Target, the outer membrane protein assembly factor BamE domain-containing protein from Burkholderiaceae: MRKQFLTVLTACAVGVLAAGCDDQKVADAVNAIKPDPMAFGNLQPGVSTTEDVLRQAGKPEMVRQGEDGSQRFEYPRGPYGTSTYMLDFGPDGRLVSITQALTAANIAKVVPGMSKDDVRQLLGKPTEVAQYALSHEEVWSWHWAEGGVSGDAMFNAHFSPDGTVSRTSRSEAPGREKP

Starting design, a 64-residue minibinder: DEYSFYVWLDKNDNLIIEPEDGGSPPSVSSGSKPALFTEESSEDYDDLQSPEKIEELKEFAKEN

The site centred on the target strand running from Glu61 to Gly66, with which the binder's second strand paired through backbone hydrogen bonds. The binder's first helix met target Leu54, Lys59 and Pro60, while its loops and strand side chains reached a charged surface that included target Lys116, Asp118, Arg120, Lys125 and Glu138. All structures and binding effects here were computed, not measured. Each variant was built on and compared with the reference, the best design up to that point.

The p.Leu15Ile variant was predicted to bind far less avidly than the starting design. Binder Leu15 had rested against target Gln65 and shared a backbone hydrogen bond with it. The variant could not be placed reliably on the target, leaving its contacts unknown. Isoleucine branches closer to the backbone than leucine, which may have fitted poorly here.

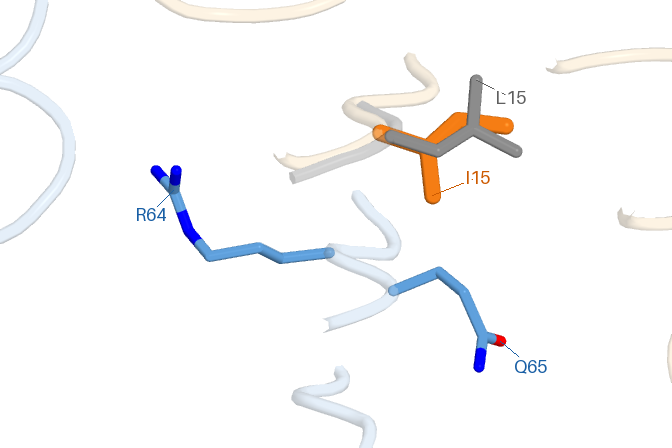
The p.Leu15Ile swap, overlaid on the reference pose near target Arg64 and Gln65, with the old side chain gray, the new one orange and target residues blue. In every panel, a dashed line is a polar contact in that particular model; the text follows the consensus of the predictions, so the two can differ.

After p.Ser27Glu, the binder showed a large loss in computed affinity. Ser27, in a binder loop, had hydrogen-bonded to target Lys116 and Glu138, and no dependable complex emerged with glutamate. A small hydroxyl can serve partners of either charge, whereas a longer, acidic side chain probably crowded the spot and repelled Glu138.

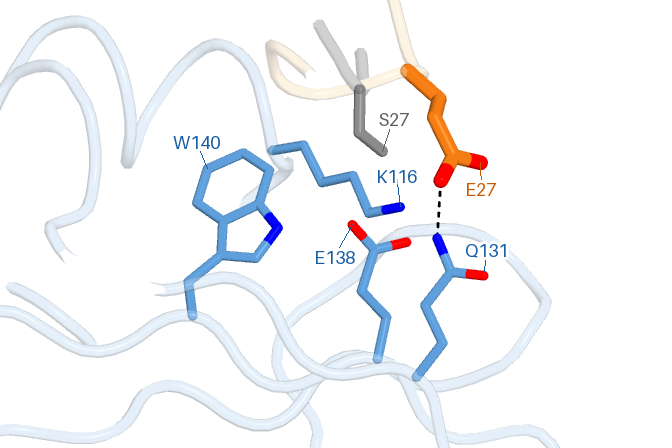
The p.Ser27Glu swap with target Lys116, Gln131, Glu138 and Trp140.

In the model, p.Asp10Arg/p.Pro26Trp/p.Ser30His rendered the binder much less sticky toward the target. Asp10, on the binder's first strand, had formed a salt bridge with target Arg64, while loop residues Pro26 and Ser30 only grazed target Arg120 and Asp117, respectively. The variant's binding mode was uncertain. Facing Arg64 with another arginine was a plausible cause, but the swaps were not tested separately.

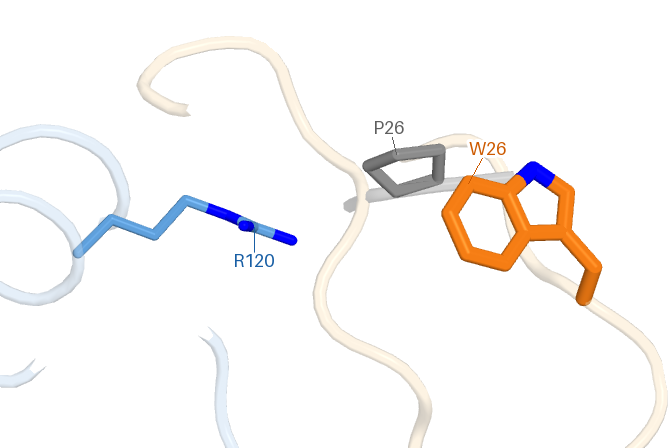
The p.Pro26Trp swap, superimposed on the reference pose beside target Arg120.

Incorporating p.Asn14Thr/p.Ser27Asp/p.Tyr45Gln sharply reduced predicted affinity. Binder Asn14, on the second strand, had lain against target Arg64 and Gly66. Tyr45, on the first helix, had covered target Leu54, Lys59 and Pro60 and hydrogen-bonded to the Pro60 backbone. No trustworthy arrangement was found for the variant. An acid at binder position 27 may again have repelled target Glu138, although either accompanying swap could have contributed.

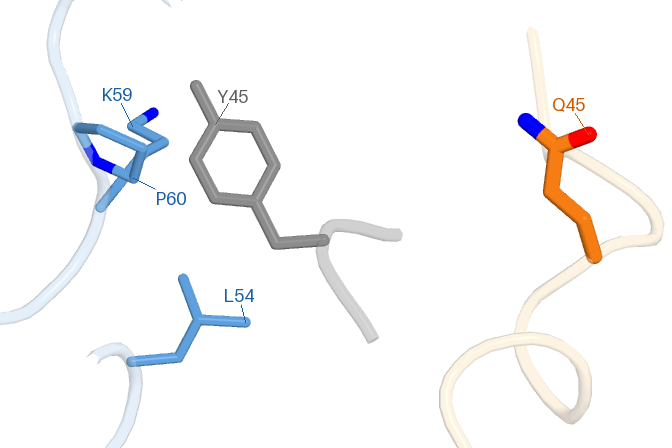
The p.Tyr45Gln swap, overlaid on the reference pose with target Leu54, Lys59 and Pro60.

Under p.Asn12Leu/p.Leu15Val/p.Ile54Phe, modelled affinity went down steeply. Binder Leu15 and Ile54, the latter on the second helix, had both touched target Gln65, while loop residue Asn12 only brushed target Glu67 and Gln121. The variant had no well-defined position on the target. Valine shares isoleucine's early branching and phenylalanine adds bulk, so disturbed packing around Gln65 was possible, though no single swap could be blamed.

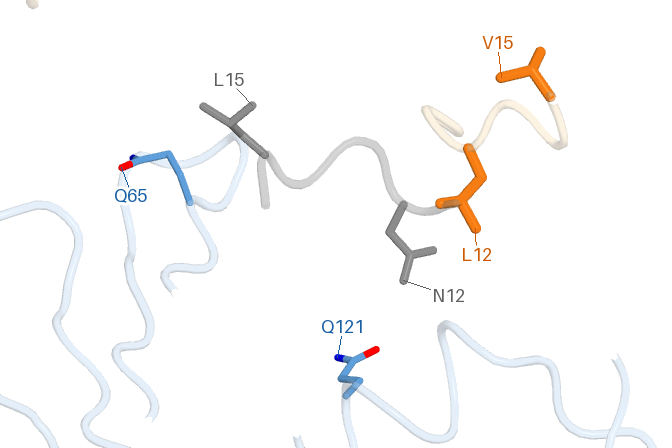
The p.Leu15Val and p.Asn12Leu swaps, placed on the reference pose with target Gln65 and Gln121.

The p.Asn14Asp variant was expected to bind more avidly than the reference, which was still the starting design. Binder Asn14 had leaned on target Arg64 and Gly66. Aspartate gave up the Gly66 contact but stayed against Arg64 and added a salt bridge to it, so the gain probably came from supplying a complementary charge with little change in shape. Elsewhere, binder Lys11 and Ser29 picked up contacts with target Asp117, and Ser27 gained a backbone hydrogen bond with target Arg120. Binder Tyr3 left target Lys59, and Ser29 released the backbones of target Lys116 and Gly163. This variant became the reference.

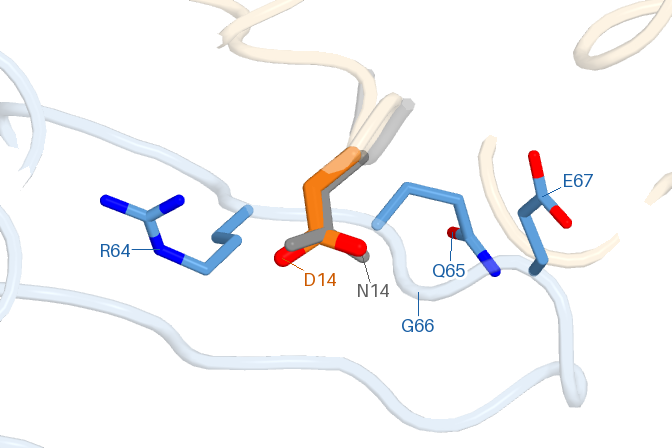
The p.Asn14Asp swap with target Arg64, Gln65, Gly66 and Glu67.

After p.Asp44Tyr/p.Tyr45Asp/p.Lys53Phe, the binder showed a large gain in predicted affinity. On its first helix, Asp44 had made no lasting contact, while Tyr45 lay across target Leu54, Lys59, Pro60 and Val63. Now Tyr44 rested on Lys59, and Asp45 formed a salt bridge with that lysine while still touching Leu54. Lysine's hydrocarbon stem and charged tip plausibly suited this pairing of a ring and an acid. Binder position 53, on the second helix, had no stable target contact before or after. Binder Tyr3 also returned to Lys59, Leu48 gained a backbone hydrogen bond with target Gln71, and Gln49 traded its bond to Gln71 for contact with target Glu51. The three swaps were not separated, and all joined Asp14 in the new reference.

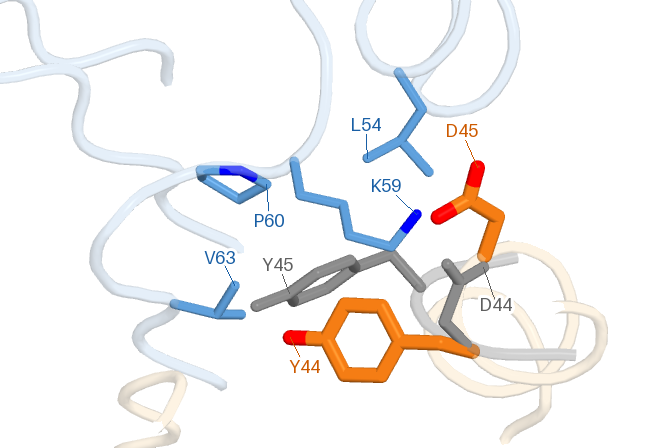
The p.Tyr45Asp and p.Asp44Tyr swaps with target Leu54, Lys59, Pro60 and Val63.

The p.Glu18Tyr swap left the binder far less sticky in the prediction. Glu18, on its second strand, had made salt bridges with both target Arg120 and Lys125. No convincing complex was obtained with tyrosine, most likely because a neutral side chain could not replace that charge pairing.

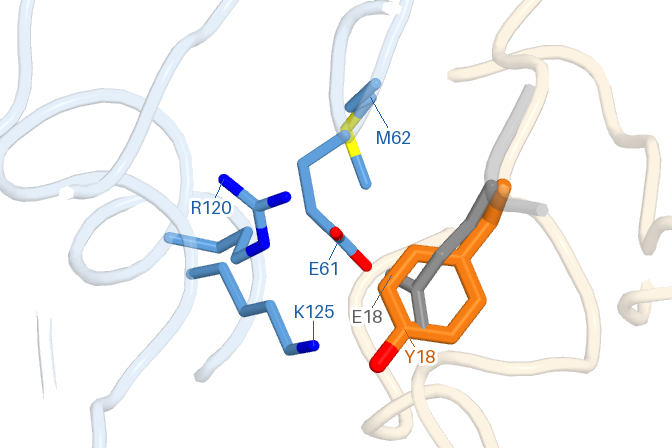
The p.Glu18Tyr swap with target Glu61, Met62, Arg120 and Lys125.

Incorporating p.Ile16Trp/p.Tyr44Ser/p.Leu48Tyr greatly reduced computed affinity. On the binder's second strand, Trp16 kept isoleucine's contacts with target Met62 and Arg64 and also reached Arg120 and Gln121. On the first helix, Ser44 lost tyrosine's contact with target Lys59, and position 48 shifted from target Leu54 to Pro60 and Val63, keeping its bond to Gln71. Binder Gln49 picked up Leu54, but Tyr3 lost Lys59 and Lys11 lost target Asp117. The losses may have outweighed the wider reach of the larger rings, though each swap's share was unclear.

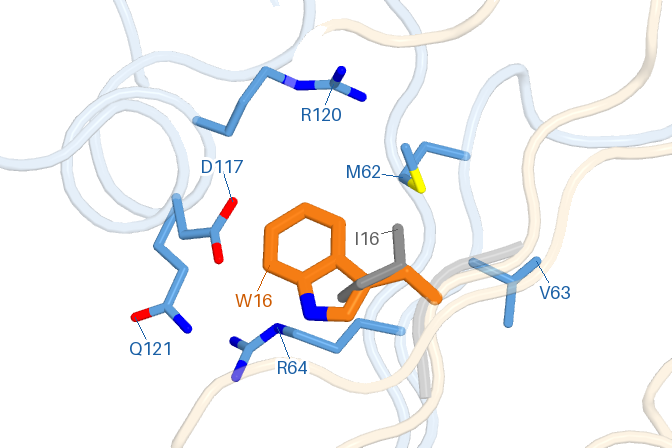
The p.Ile16Trp swap with target Met62, Arg64, Asp117, Arg120 and Gln121.

Under p.Ser27Glu, now applied to the updated reference, predicted affinity again fell heavily. Binder Ser27 had hydrogen-bonded to target Lys116 and Glu138, made a backbone hydrogen bond with Arg120 and nestled against Trp140. The variant could not be positioned with any certainty. The same result in two backgrounds suggested a local mismatch of size or charge.

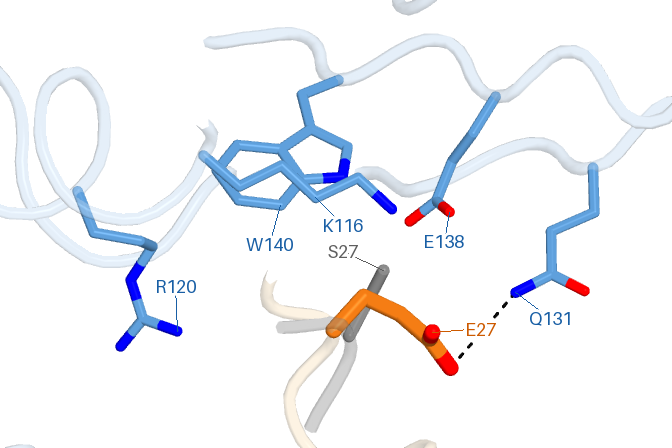
The p.Ser27Glu swap with target Lys116, Arg120, Glu138 and Trp140.

The p.Lys11Asn variant was predicted to bind much less avidly than the reference. Binder loop residue Lys11 had formed a salt bridge with target Asp118 and held Asp117 through packing and a backbone hydrogen bond. The new contacts could not be established, but short, neutral asparagine presumably offered this acidic pair neither the reach nor the charge of lysine.

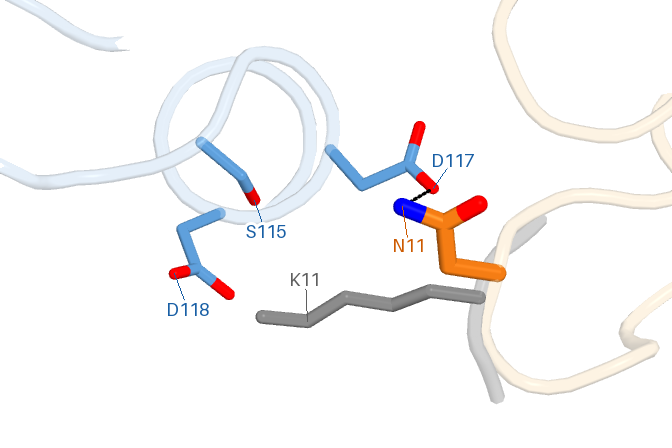
The p.Lys11Asn swap with target Ser115, Asp117 and Asp118.

After p.Ser29Gln, the binder showed a loss in modelled affinity. Ser29, in a binder loop, had hydrogen-bonded to both the backbone and side chain of target Asp117. Glutamine instead touched target Ser115 and bonded to the Lys116 backbone, while binder Leu48 gained contact with target Val63. The longer side chain apparently overshot Asp117, and the new contacts did not seem to compensate.

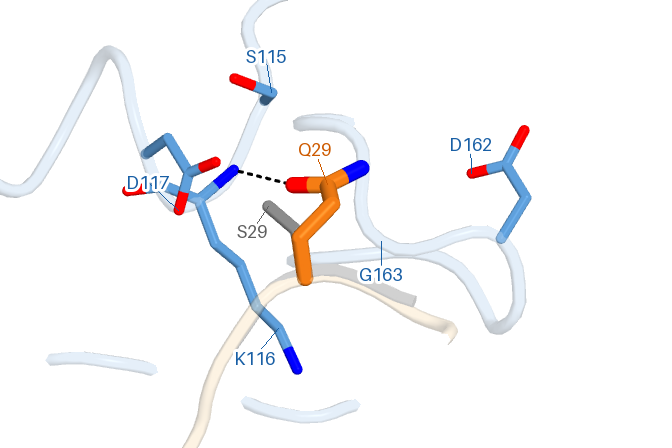
The p.Ser29Gln swap with target Ser115, Lys116, Asp117, Asp162 and Gly163.

By computation, p.Val28Gln made the binder far less sticky. Binder Val28 had made only glancing contact with target Lys116, and the variant gave no reliable complex, so the contacts did not explain the drop. Valine may have helped shape the loop that presented Ser27 and Ser29.

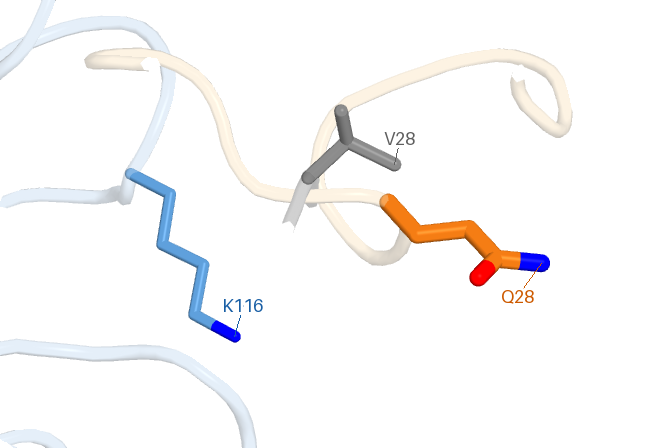
The p.Val28Gln swap, superimposed on the reference pose beside target Lys116.

Incorporating p.Glu18Ile cut predicted affinity severely. Isoleucine could not form binder Glu18's salt bridges with target Arg120 and Lys125, and the variant's placement was unresolved. An aliphatic and an aromatic replacement had now fared alike, pointing to the lost negative charge as the shared cause.

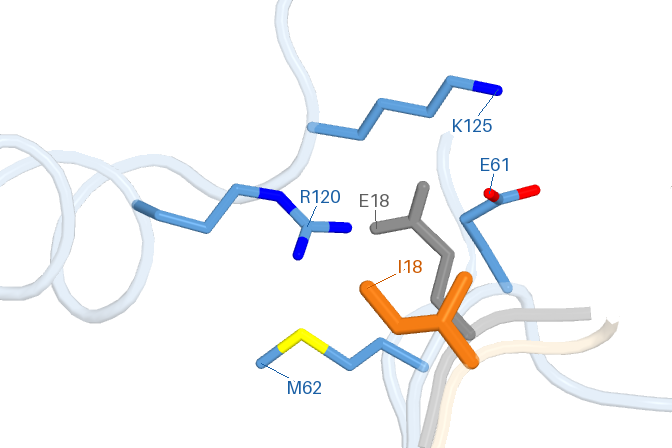
The p.Glu18Ile swap with target Glu61, Met62, Arg120 and Lys125.

Under p.Leu48Gln, expected affinity went far down. Leu48, on the binder's first helix, had sat against target Leu54 and made a backbone hydrogen bond with Gln71. No credible bound arrangement emerged for the variant. Since glutamine has the same backbone, the likelier problem was a polar amide replacing a hydrophobic contact.

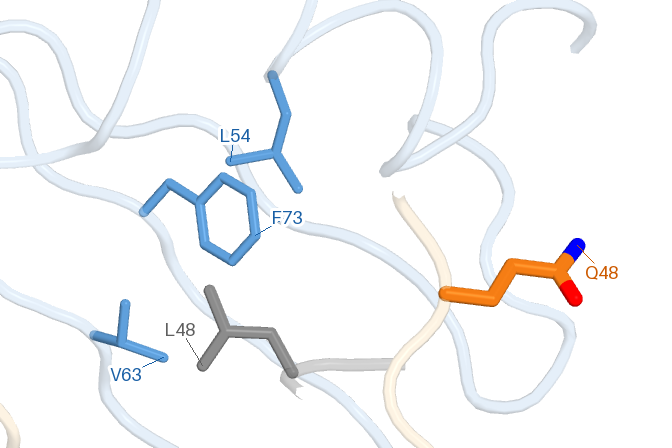
The p.Leu48Gln swap, overlaid on the reference pose with target Leu54, Val63 and Phe73.

The best design overall carried p.Asn14Asp/p.Asp44Tyr/p.Tyr45Asp/p.Lys53Phe. It was predicted to bind far better than the starting design, and its interface was modelled with confidence.

Final design: DEYSFYVWLDKNDDLIIEPEDGGSPPSVSSGSKPALFTEESSEYDDDLQSPEFIEELKEFAKEN

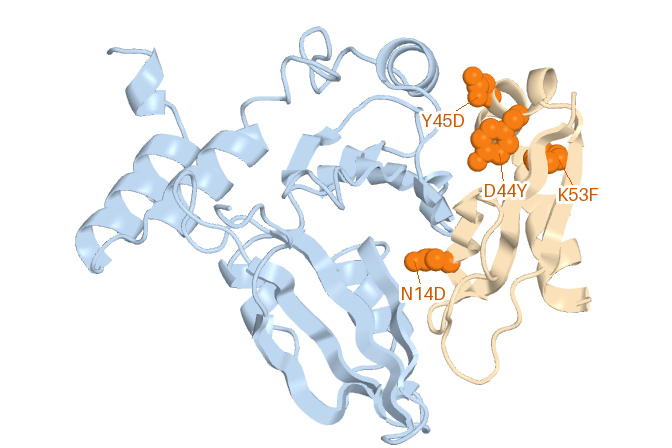
The whole final complex, with the target pale blue, the binder pale orange and the side chains that differ from the start as orange spheres.

Overall, the predictions favored a binder that paired its backbone with target Gln65 and Val63 through Leu15 and Ile17, with Ile16 against target Met62 and Arg64. Around that strand they favored complementary charges: acids at binder positions 10 and 14 for target Arg64, an acid at 18 for target Arg120 and Lys125, and lysine at 11 for target Asp117 and Asp118. The preferred loop kept small hydroxyl side chains at 27 and 29, with valine between them. The preferred first helix offered Tyr44 and Asp45 to target Lys59, a pair introduced only alongside Phe53, and hydrophobic Leu48 to target Leu54. The predictions disfavored removing the charge at binder position 11 or 18, placing an acid at 27, using a beta-branched residue at 15, and putting glutamine at 28, 29 or 48.